# Fitting a nanobody to yeast YDL144C

This site on YDL144C, an uncharacterized protein from Saccharomyces cerevisiae, posed a mixed chemical problem. Small nonpolar side chains and exposed backbone lay beside clusters of acidic and basic residues, so a binder had to cover the surface without burying charges that lacked a partner.

Target sequence: MSRILVIGAGGVGVITALSLWLKKESDVSLVVRSDYDRVLKHGYTIESCDYGRLEGWRPHHIYSSVEDAASAADNQGYNYIVVTTKNIIDGPVNSRVSNIIRPVLEKNKELHGPQLTTHILLVQNGIDIEKEIWAEFPREQYRYTVLSGIQLIGSTKIGSGHISQVGQDHLSCGAFDPQDAAAIQAANDFVRMYSNEGQNFVEFDPRVRYSRWKKLLYNAAINTSTALVGLDVPRCLEFGVNKKSTEIEVFHPAMREIIAIAASEGIIIEEEFITMFTEITRKKVFKPSMCVDCEKGQLMELEVILGNPIRIAKRNGVATPTLSILYNLLVLVQAKLKERKGLLKFDEKTATLVDE

Starting nanobody (VHH): QLQLVESGGGLVQAGGSLRLSCTASGSTEAMGWFRQGPGKEREFVAVISGSGGKTYYVDSVKGRFTISRDNAKNTLYLQMNSLKSEDTAVYYCAARGYEGWYFDYWGKGTRVTVSS

Folding the sequences together gives this model.
Amino acid sequence: MSRILVIGAGGVGVITALSLWLKKESDVSLVVRSDYDRVLKHGYTIESCDYGRLEGWRPHHIYSSVEDAASAADNQGYNYIVVTTKNIIDGPVNSRVSNIIRPVLEKNKELHGPQLTTHILLVQNGIDIEKEIWAEFPREQYRYTVLSGIQLIGSTKIGSGHISQVGQDHLSCGAFDPQDAAAIQAANDFVRMYSNEGQNFVEFDPRVRYSRWKKLLYNAAINTSTALVGLDVPRCLEFGVNKKSTEIEVFHPAMREIIAIAASEGIIIEEEFITMFTEITRKKVFKPSMCVDCEKGQLMELEVILGNPIRIAKRNGVATPTLSILYNLLVLVQAKLKERKGLLKFDEKTATLVDE
Amino acid sequence: QLQLVESGGGLVQAGGSLRLSCTASGSTEAMGWFRQGPGKEREFVAVISGSGGKTYYVDSVKGRFTISRDNAKNTLYLQMNSLKSEDTAVYYCAARGYEGWYFDYWGKGTRVTVSS
């Protein structure tokens, strides 16, 4: 029986924990920070297009912190760590994924030494998100695999202990290292444990890098543009000059630049996906996740969605005029969000940053 | 260590053609061409999949350059037609090994000069 720790109790994390719990093949733990007391006492209220309505629901275990989850994992340890938090690499140091998961990895190593392989599943947007894990946890000292989860789901925390899922759960799960047999097996096992026949859609992903670069067409062009202007996709398209300029002058050029960057890394994405991603939400009046995060005053996944591809483009000599404008404007939006959170301070008397 | 050796560079008149070759010492996944013009940073030109079934070209060379490969010979080609002075550069072959995630293997380059 696999022991699974889900880190992050937003809309994605709670539905992830629910799907694993419903399958009855796993011992499911969830880290619930600010909502811990509410969920401990009353459980979750969940309205799910996939799983129906639930009231008073809890996974097998809940914890108020990763440190508490690591301590409570007596002599057993966790087989899977599922990270569903936003990956804000330009945020506080303690929000880095490596720092978030370190207590669990250290406890697993203390309890089992090399006998337990820890499977780290990153259910986060962007590219190059696995590199921090490989850099921070040398394979000589830690036994682990790194897995990719690409989740297309419309799930939102609408209140303390309240989750609304209006978009069907689609998860693609695979190994970041396509030659790591243990990672491939662990990804296939997770697909089996997550699958609820007829209620969700989950598949093994044999080409994680291709899939992440492909999804980046939407994230880097559309999530970013909608977040910058605070509009849903249909409005962005209809409000454009002659109802055309947004797609012709913003979305398509940004997507073409991503295709060029991916190609410079040896990953060839078909140009037909530019049209597919432009049309897939044209008639769906809702805001993509980055736009929603920005409206809630939360930091955006800016570096893994735009910063990392732009840095690759610079190394490889690929021009990114559209992405660079989007990135630099969103850097200002991110700074505004950081200032409101107290992570950045501007001295209005001197017109300079404090503590730079 | 995978070795890549380019050949076929030279001096050519504008509007002319050249064919570059790159021989790899073993099998590779994706292969590509990069170039570095005088006083410029290295830039991506074109890539071909391991099987040879898919290609990509930057806009500045699309329609003029053709990338191809012969996997039996471990050889990559770049057919360059309708050459322009802007194509003057050292051309580098790059390859991704089956064990790697990136273009980790590079040739030393072959010089192409396009005279007006």
């Amino acid at each position: 029986m696999s022991r699974i720790l889900v880190i992050g109790a937003g809309g994605v994390g709670v539905i992830t924990a629910l799907s694993l719990w419903l399958k009855k093949e796993s011992d499911v733990s969830l880290v619930v920070r600010s909502d811990y007391d509410r969920v401990l006492k009353h459980g979750y209220t969940i309205e799910s297009c996939d799983y129906g309505r639930l009231e008073g629901w809890r996974p097998h275990h809940i914890y108020s912190s990763v440190e508490d989850a690591a301590s409570a994992a007596d002599n057993q340890g966790y087989n899977y760590i599922v990270v569903t938090t936003k990956n804000i690499i330009d945020g506080p140091v303690n929000s880095r994924v490596s720092n978030i998961i370190r207590p669990v990895l250290e406890k697993n190593k203390e309890l089992h030494g090399p006998q337990l392989t820890t499977h780290i599943l990153l259910v986060q947007n962007g590219i190059d998100i696995e590199k921090e894990i490989w850099a921070e946890f040398p394979r000589e000292q830690y036994r682990y695999t790194v897995l990719s989860g690409i989740q297309l789901i419309g799930s939102t925390k609408i209140g303390s202990g309240h989750i609304s899922q209006v978009g069907q759960d689609h998860l693609s799960c695979g190994a970041f290292d396509p030659q790591d047999a243990a990672a491939i097996q662990a990804a296939n096992d997770f697909v089996r444990m997550y699958s609820n026949e007829g209620q969700n859609f989950v598949e093994f992903d044999p080409r994680v890098r291709y899939s992440r670069w492909k999804k980046l067409l939407y994230n880097a062009a559309i999530n970013t543009s909608t977040a910058l202007v605070g509009l849903d996709v249909p409005r962005c398209l209809e409000f454009g000059v002659n109802k055309k300029s947004t797609e012709i002058e913003v979305f398509h050029p940004a997507m073409r630049e991503i295709i060029a960057i991916a190609a410079s890394e040896g990953i060839i994405i078909e140009e037909e996906f530019i049209t597919m991603f432009t049309e897939i939400t044209r008639k769906k009046v809702f805001k993509p996740s980055m736009c929603v995060d920005c409206e809630k005053g939360q930091l955006m996944e800016l570096e893994v969605i735009l910063g990392n591809p732009i840095r690759i483009a610079k190394r490889n000599g690929v021009a990114t005029p559209t992405l660079s404008i989007l990135y630099n404007l969103l850097v200002l939006v991110q700074a505004k969000l950081k200032e409101r959170k107290g992570l950045l301070k501007f001295d209005e008397k001197t017109a300079t940053l404090v503590d730079e | 260590q995978l070795q890549l050796v380019e050949s076929g560079g030279g001096l050519v008149q504008a509007g002319g053609s050249l064919r570059l070759s790159c021989t790899a010492s073993g099998s590779t996944e994706a292969m590509g061409w990069f170039r570095q013009g005088p006083g410029k940073e290295r830039e991506f030109v074109a890539v071909i999949s391991g099987s040879g079934g898919k290609t990509y070209y930057v806009d500045s060379v699309k329609g003029r350059f053709t990338i191809s490969r012969d996997n039996a010979k471990n050889t990559l080609y770049l057919q360059m037609n309708s050459l322009k002075s802007e194509d003057t550069a050292v051309y580098y072959c790059a390859a991704r090994g089956y064990e790697g995630w990136y273009f980790d293997y590079w040739g030393k380059g072959t010089r192409v000069t396009v005279s007006s």

All structures and outcomes here were computed rather than measured, with each effect judged by comparing predicted interfaces. Numbering is sequential along each chain and follows no antibody scheme.

At the start, binder F44, V47 and Y56 covered the patch around target A263, and binder F103 lay against target S264, E265 and G266. Elsewhere in CDR3, the binder's third hypervariable loop, residues reached toward target W134, Q179 and R209. Each candidate was made from the parent sequence, meaning the best design up to that point.

## Candidate 1

G100->A + Y102->S was predicted to strengthen binding greatly, giving a new parent sequence. In CDR3, Y102 had rested against target K131 and R209, whereas serine only grazed target R209 and E265. Position 100 had no lasting contact before or after. A bulky ring may have fitted poorly between those long, basic side chains, or alanine may have steadied the loop, but the paired swaps could not be judged separately.

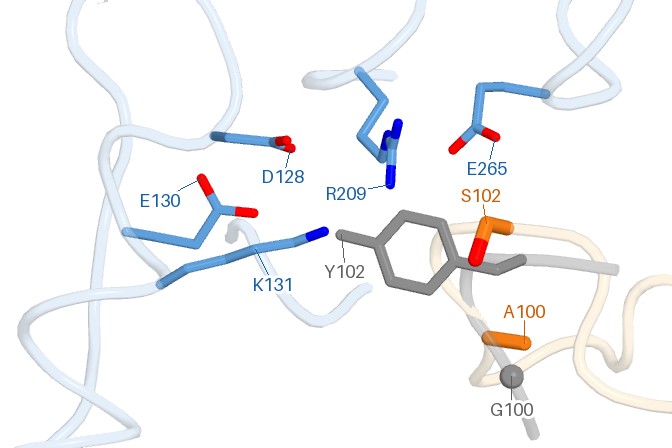
Y102->S + G100->A near target D128, E130, K131, R209 and E265, with old side chains gray, new ones orange and target residues blue. Here and below, any dashes link polar atoms that lie close in one sampled model; the description keeps to bonds found in a majority of the models.

## Candidate 2

A30->S + A100->G left predicted binding essentially unchanged, and neither swap was kept. A30, in CDR1, already touched target G266, and serine added a hydrogen bond to that residue's backbone. G100 brushed target R209, where alanine had lacked a steady partner. The new bond may only have repaid the cost of taking a hydroxyl out of water, or the swaps may have offset each other.

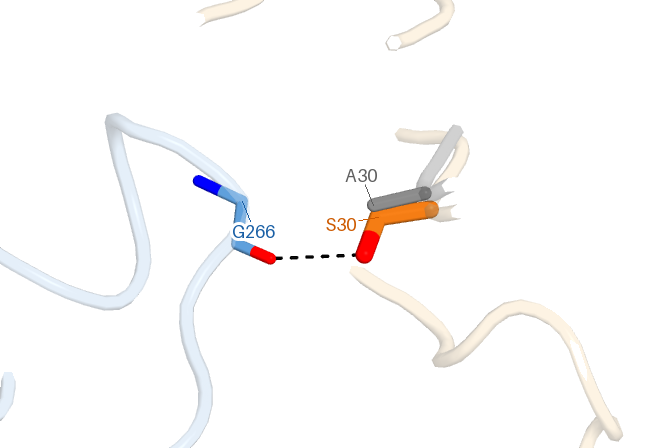
A30->S beside target G266.

## Candidate 3

E99->G + A100->D was predicted to stabilize the complex slightly and was carried forward. E99 had leaned on target Q179, while glycine only skimmed target D177, P178 and Q179. D100, like alanine, found no steady partner, but binder Y98 gained packing against target Q179. Removing an acid near target D177 plausibly helped, although another acid arrived next door at the same time.

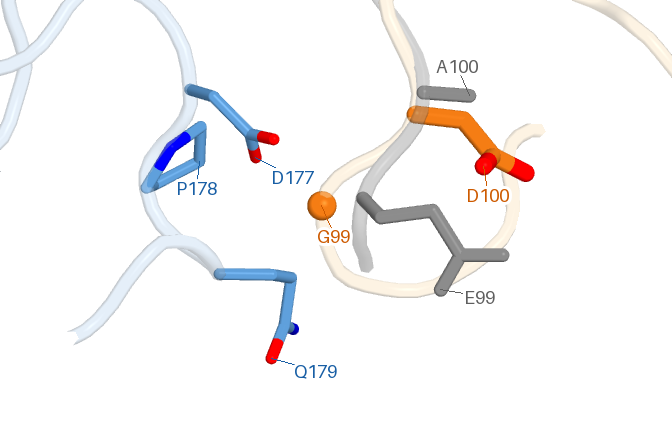
E99->G + A100->D beside target D177, P178 and Q179.

## Candidate 4

With V47->M + I48->F + F103->W, predicted binding was sharply reduced, so the parent sequence stayed. V47 had fitted against target A263 and I268, I48 had grazed target I268, and F103 had covered target S264 through G266. The variant could not be placed reliably, leaving its contacts unknown. All three side chains grew, which may have crowded a close-fitting surface or disturbed the nanobody's own packing.

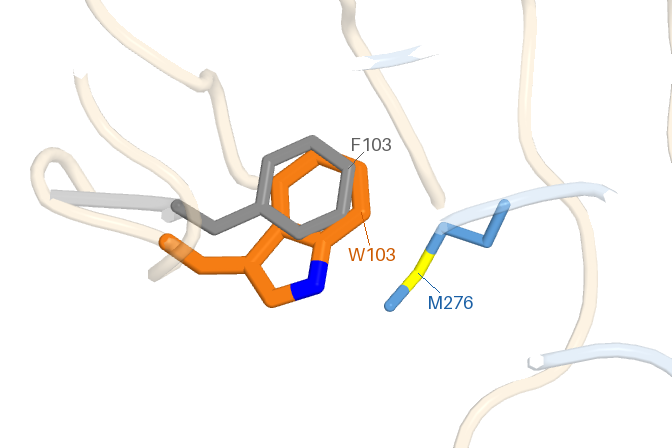
F103->W with target M276, the old binder superimposed on the new pose.

## Candidate 5

A95->R + G99->E + D100->G was predicted to destabilize the complex severely and was dropped. A95 and D100 had made no steady target contact, and G99 had only skimmed the target loop at D177 to Q179. No trustworthy binding pose emerged, so contacts could not explain the loss. One possibility was that a long, charged arginine at the base of CDR3 disrupted the loop's support.

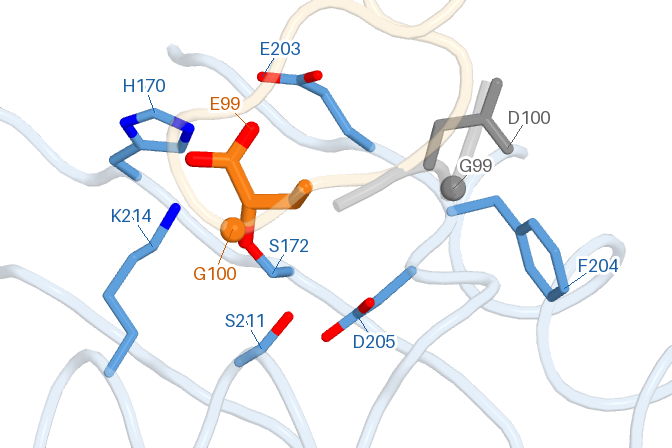
G99->E + D100->G with target H170, S172, E203, F204, D205, S211 and K214, the old binder superimposed on the new pose.

## Candidate 6

The nanobody carrying A30->H + Y98->Q + G99->D was predicted to bind much more weakly and was set aside. H30 reached target I268 as well as G266. Q98 retained the backbone hydrogen bond to target Q179 but lost tyrosine's packing there. D99 settled against that same glutamine, and binder W101 gained a hydrogen bond to the backbone of target F176.

Extra contacts were evidently not enough. Losing the aromatic ring, placing an acid near target D177 and crowding position 30 were all plausible costs.

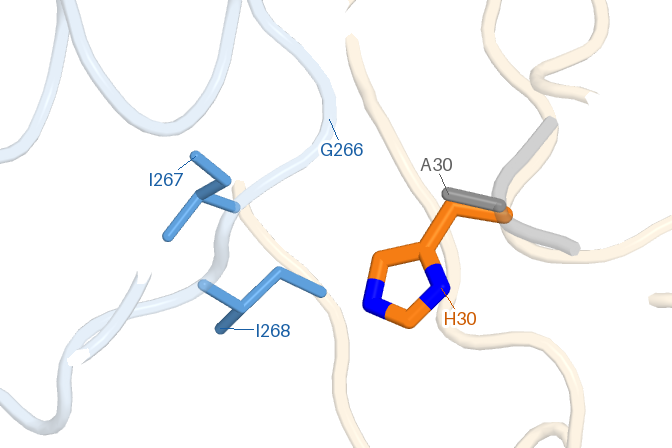
A30->H beside target G266, I267 and I268.

## Candidate 7

A30->S + G99->S + D100->G improved predicted binding and became the parent sequence. S30 again hydrogen-bonded to the backbone of target G266, S99 packed against target Q179 where glycine had made only glancing contact, and G100 brushed target R209. Binder W101 also gained packing on target E130.

Since S30 and G100 together had been neutral in candidate 2, the likelier contributors were the small, uncharged side chain at 99 and the removal of the acid at 100.

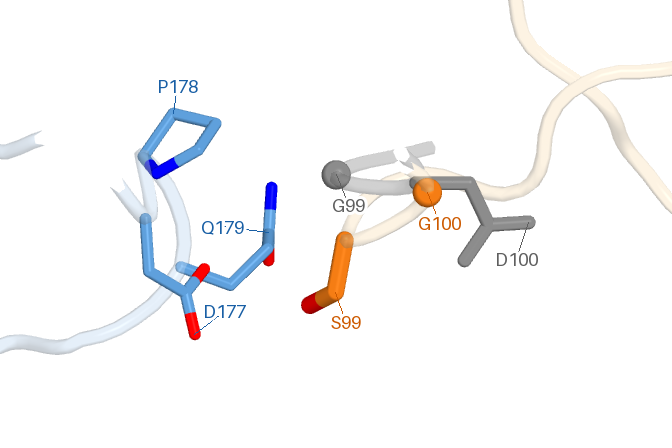
G99->S + D100->G near target D177, P178 and Q179.

## Candidate 8

S30->T + G50->D + W101->R was predicted to strengthen binding slightly, and all three swaps were kept. T30 made the same contacts as serine, and position 50 in CDR2 had no steady partner either way.

In CDR3, W101 had hydrogen-bonded to target E130 and lain against target E130, K131, W134, F176 and R209. Arginine kept that packing except on F176, preserved the backbone hydrogen bond to target R209, and formed salt bridges with target D128 and E130. Its long stem and charged tip seemed suited to this mixed surface, though repulsion from target K131 may have limited the gain.

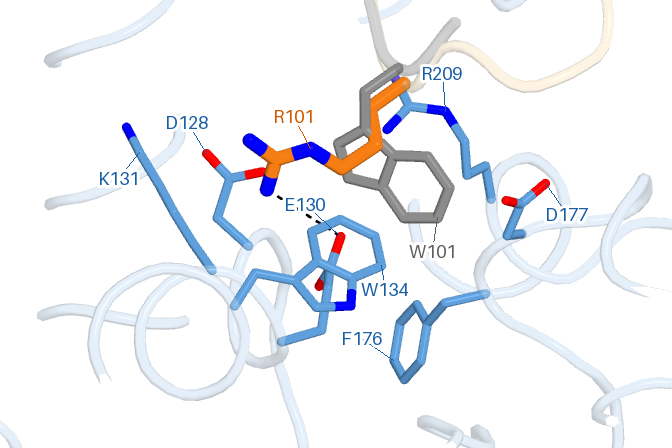
W101->R among target D128, E130, K131, W134, F176, D177 and R209.

## Candidate 9

Predicted binding was slightly reduced by T30->S + F103->W, and the parent sequence stood. Position 30 held its contacts with target G266. W103 covered the same stretch as phenylalanine and added a hydrogen bond to the backbone of target S264. Binder R96 gained one to the backbone of target E265, while binder R101 paired with target D177 but also approached the like-charged target R139.

These mostly favorable additions did not explain the decline. The larger ring may have fitted less comfortably.

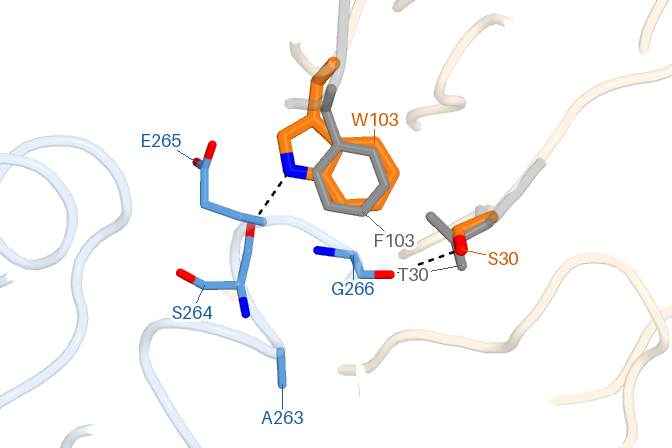
F103->W + T30->S beside target A263, S264, E265 and G266.

## Candidate 10

K54->R + R96->L + R101->Q was predicted to weaken binding and was not adopted. In CDR2, R54 kept lysine's packing on target I268 and salt bridge to target E270, adding a hydrogen bond to the I268 backbone while nearing the positive target R207. L96 escaped arginine's proximity to target R209 but scarcely reached target E265 and G266.

Q101 still touched target W134 and R209 and bonded to the backbone of target F176, but lost the salt bridges to target D128 and E130. Binder T30 also lost its hydrogen bond, and binder Y98 its packing. The missing charge pairs were a reasonable suspect among several.

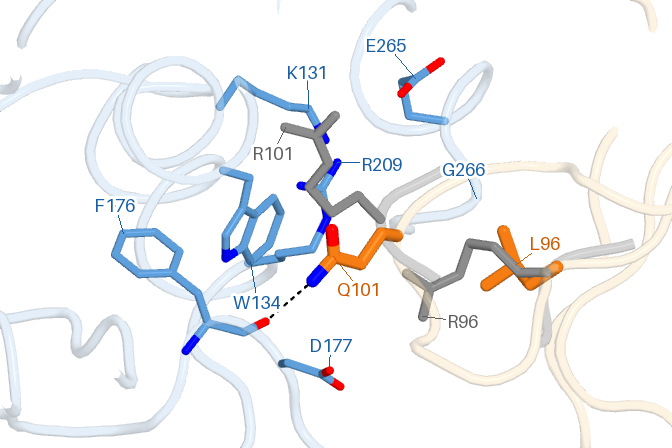
R101->Q + R96->L with target K131, W134, F176, D177, R209, E265 and G266.

## Candidate 11

The variant with T30->S + S49->D + D50->S + K54->R + Y98->W was predicted to bind slightly more tightly and took over as the parent sequence. Its contacts hardly changed. S30 held target G266, D49 grazed target I268 as serine had, and position 50 remained unengaged. R54 maintained the contacts with target I268 and E270, though close to target R207, and W98 replaced tyrosine against target Q179. A broader ring at 98 might have helped, but the contacts singled out no swap.

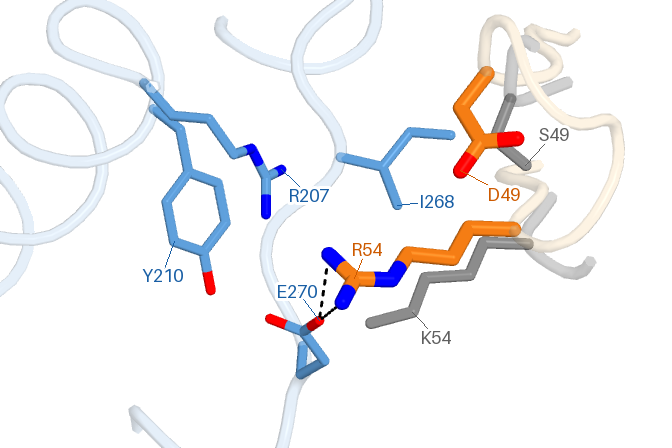
K54->R + S49->D near target R207, Y210, I268 and E270.

## Candidate 12

After R54->K + S99->A, predicted binding was about the same, so the parent sequence was retained. Lysine preserved the salt bridge to target E270 and avoided target R207. Alanine still lay against target Q179 but could not supply serine's hydrogen bond to target D177. Binder W98 traded packing on target Q179 for a backbone hydrogen bond, and binder R101 lost packing on target K131. The hydroxyl at 99 appeared dispensable, unless other changes compensated.

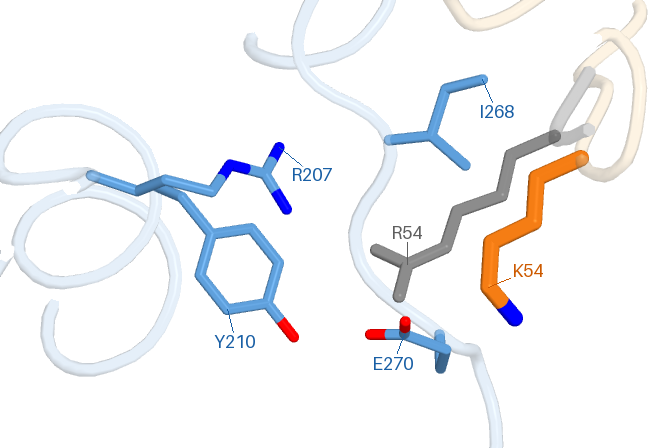
R54->K near target R207, Y210, I268 and E270.

## Candidate 13

S50->P + R54->K was predicted to leave the complex about as stable as before and was not carried forward. Neither residue at 50 engaged the target steadily. This time lysine kept the packing on target I268 but lost both the bridge to target E270 and the proximity to target R207. Binder R96 gained a hydrogen bond to the backbone of target E265. Attraction and repulsion at 54 may have roughly cancelled.

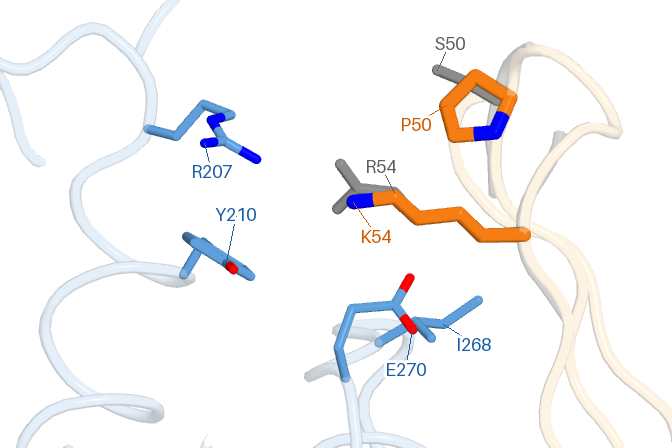
R54->K + S50->P with target R207, Y210, I268 and E270.

## Candidate 14

T28->L made no appreciable difference to predicted binding, and threonine stayed. This CDR1 position had no lasting target contact with either side chain, so the added hydrophobic surface presumably had nothing to cover. Binder R96 lost its packing on target G266 at no evident cost.

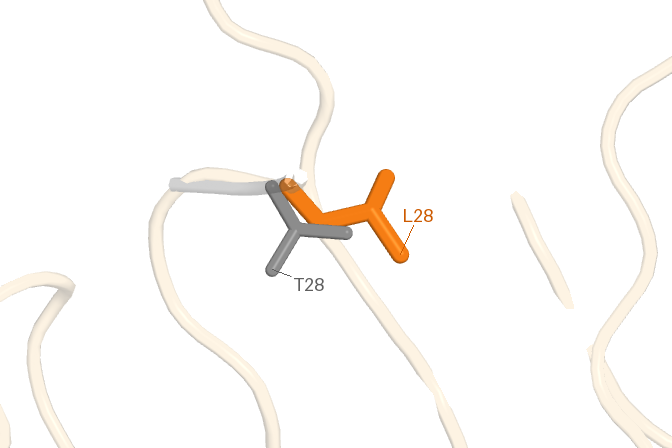
T28->L, with no target residue near enough to be drawn.

## Candidate 15

S30->T alone was predicted to weaken binding, so serine remained. Both residues packed against target G266 and hydrogen-bonded to its backbone, but CDR3 contacts shifted. Binder S99 lost its bond to target D177, binder R101 gained a salt bridge to that aspartate while losing packing on target K131, and binder W98 exchanged packing for a backbone bond to target Q179.

Threonine's extra methyl may have nudged the binder at a tight spot. If that held in earlier backgrounds, candidate 8 improved despite T30, and restoring serine helped candidate 11 while masking some of W103's cost in candidate 9.

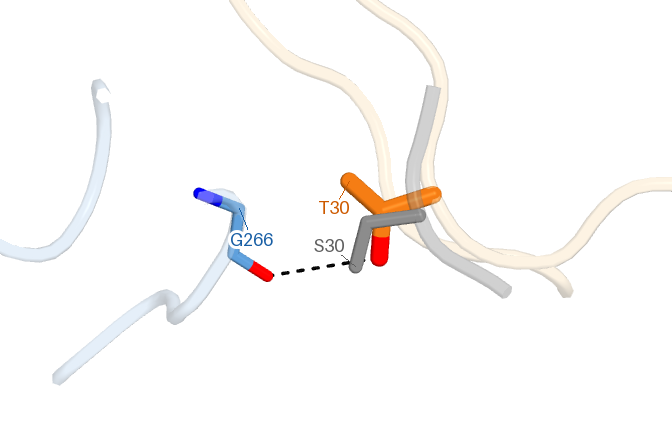
S30->T beside target G266.

## What the predictions favored

Candidate 11 was the best overall and was predicted to bind far more tightly than the start. It carried A30->S + S49->D + G50->S + K54->R + Y98->W + E99->S + W101->R + Y102->S.

Final sequence: QLQLVESGGGLVQAGGSLRLSCTASGSTESMGWFRQGPGKEREFVAVIDSSGGRTYYVDSVKGRFTISRDNAKNTLYLQMNSLKSEDTAVYYCAARGWSGRSFDYWGKGTRVTVSS

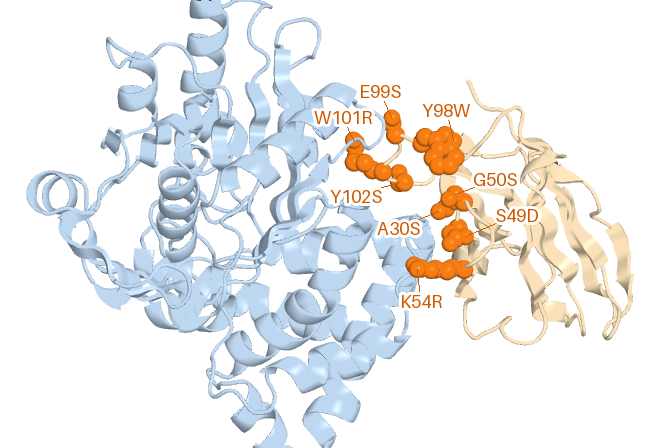
The whole final complex, with the target pale blue, the binder pale orange and side chains that differ from the start as orange spheres.

The predictions favored keeping the nonpolar center: binder F44, V47 and Y56 around target A263, binder F34 on target N316, and binder F103 across target S264 to G266. Binder F44 also paired its backbone with that of target N316. The case for F34, F44 and Y56 rested on contacts alone, since they were never varied.

Around that center, the better designs had serine at 30 for the backbone of target G266, an aromatic ring at 98 and a small neutral residue at 99 against target Q179, and arginine at 101 spanning target E130 and W134. Lysine and arginine served similarly at 54, beside target I268 and E270. Serine at 102 arrived with the largest predicted gain and stayed, though it was never tested alone.

The predictions argued most directly against threonine at 30. With less certainty, because the swaps came in groups, they also disfavored extra bulk at 47, 48 and 103, arginine at 95, an acid at 99, and giving up the ring at 98 or the arginines at 96 and 101.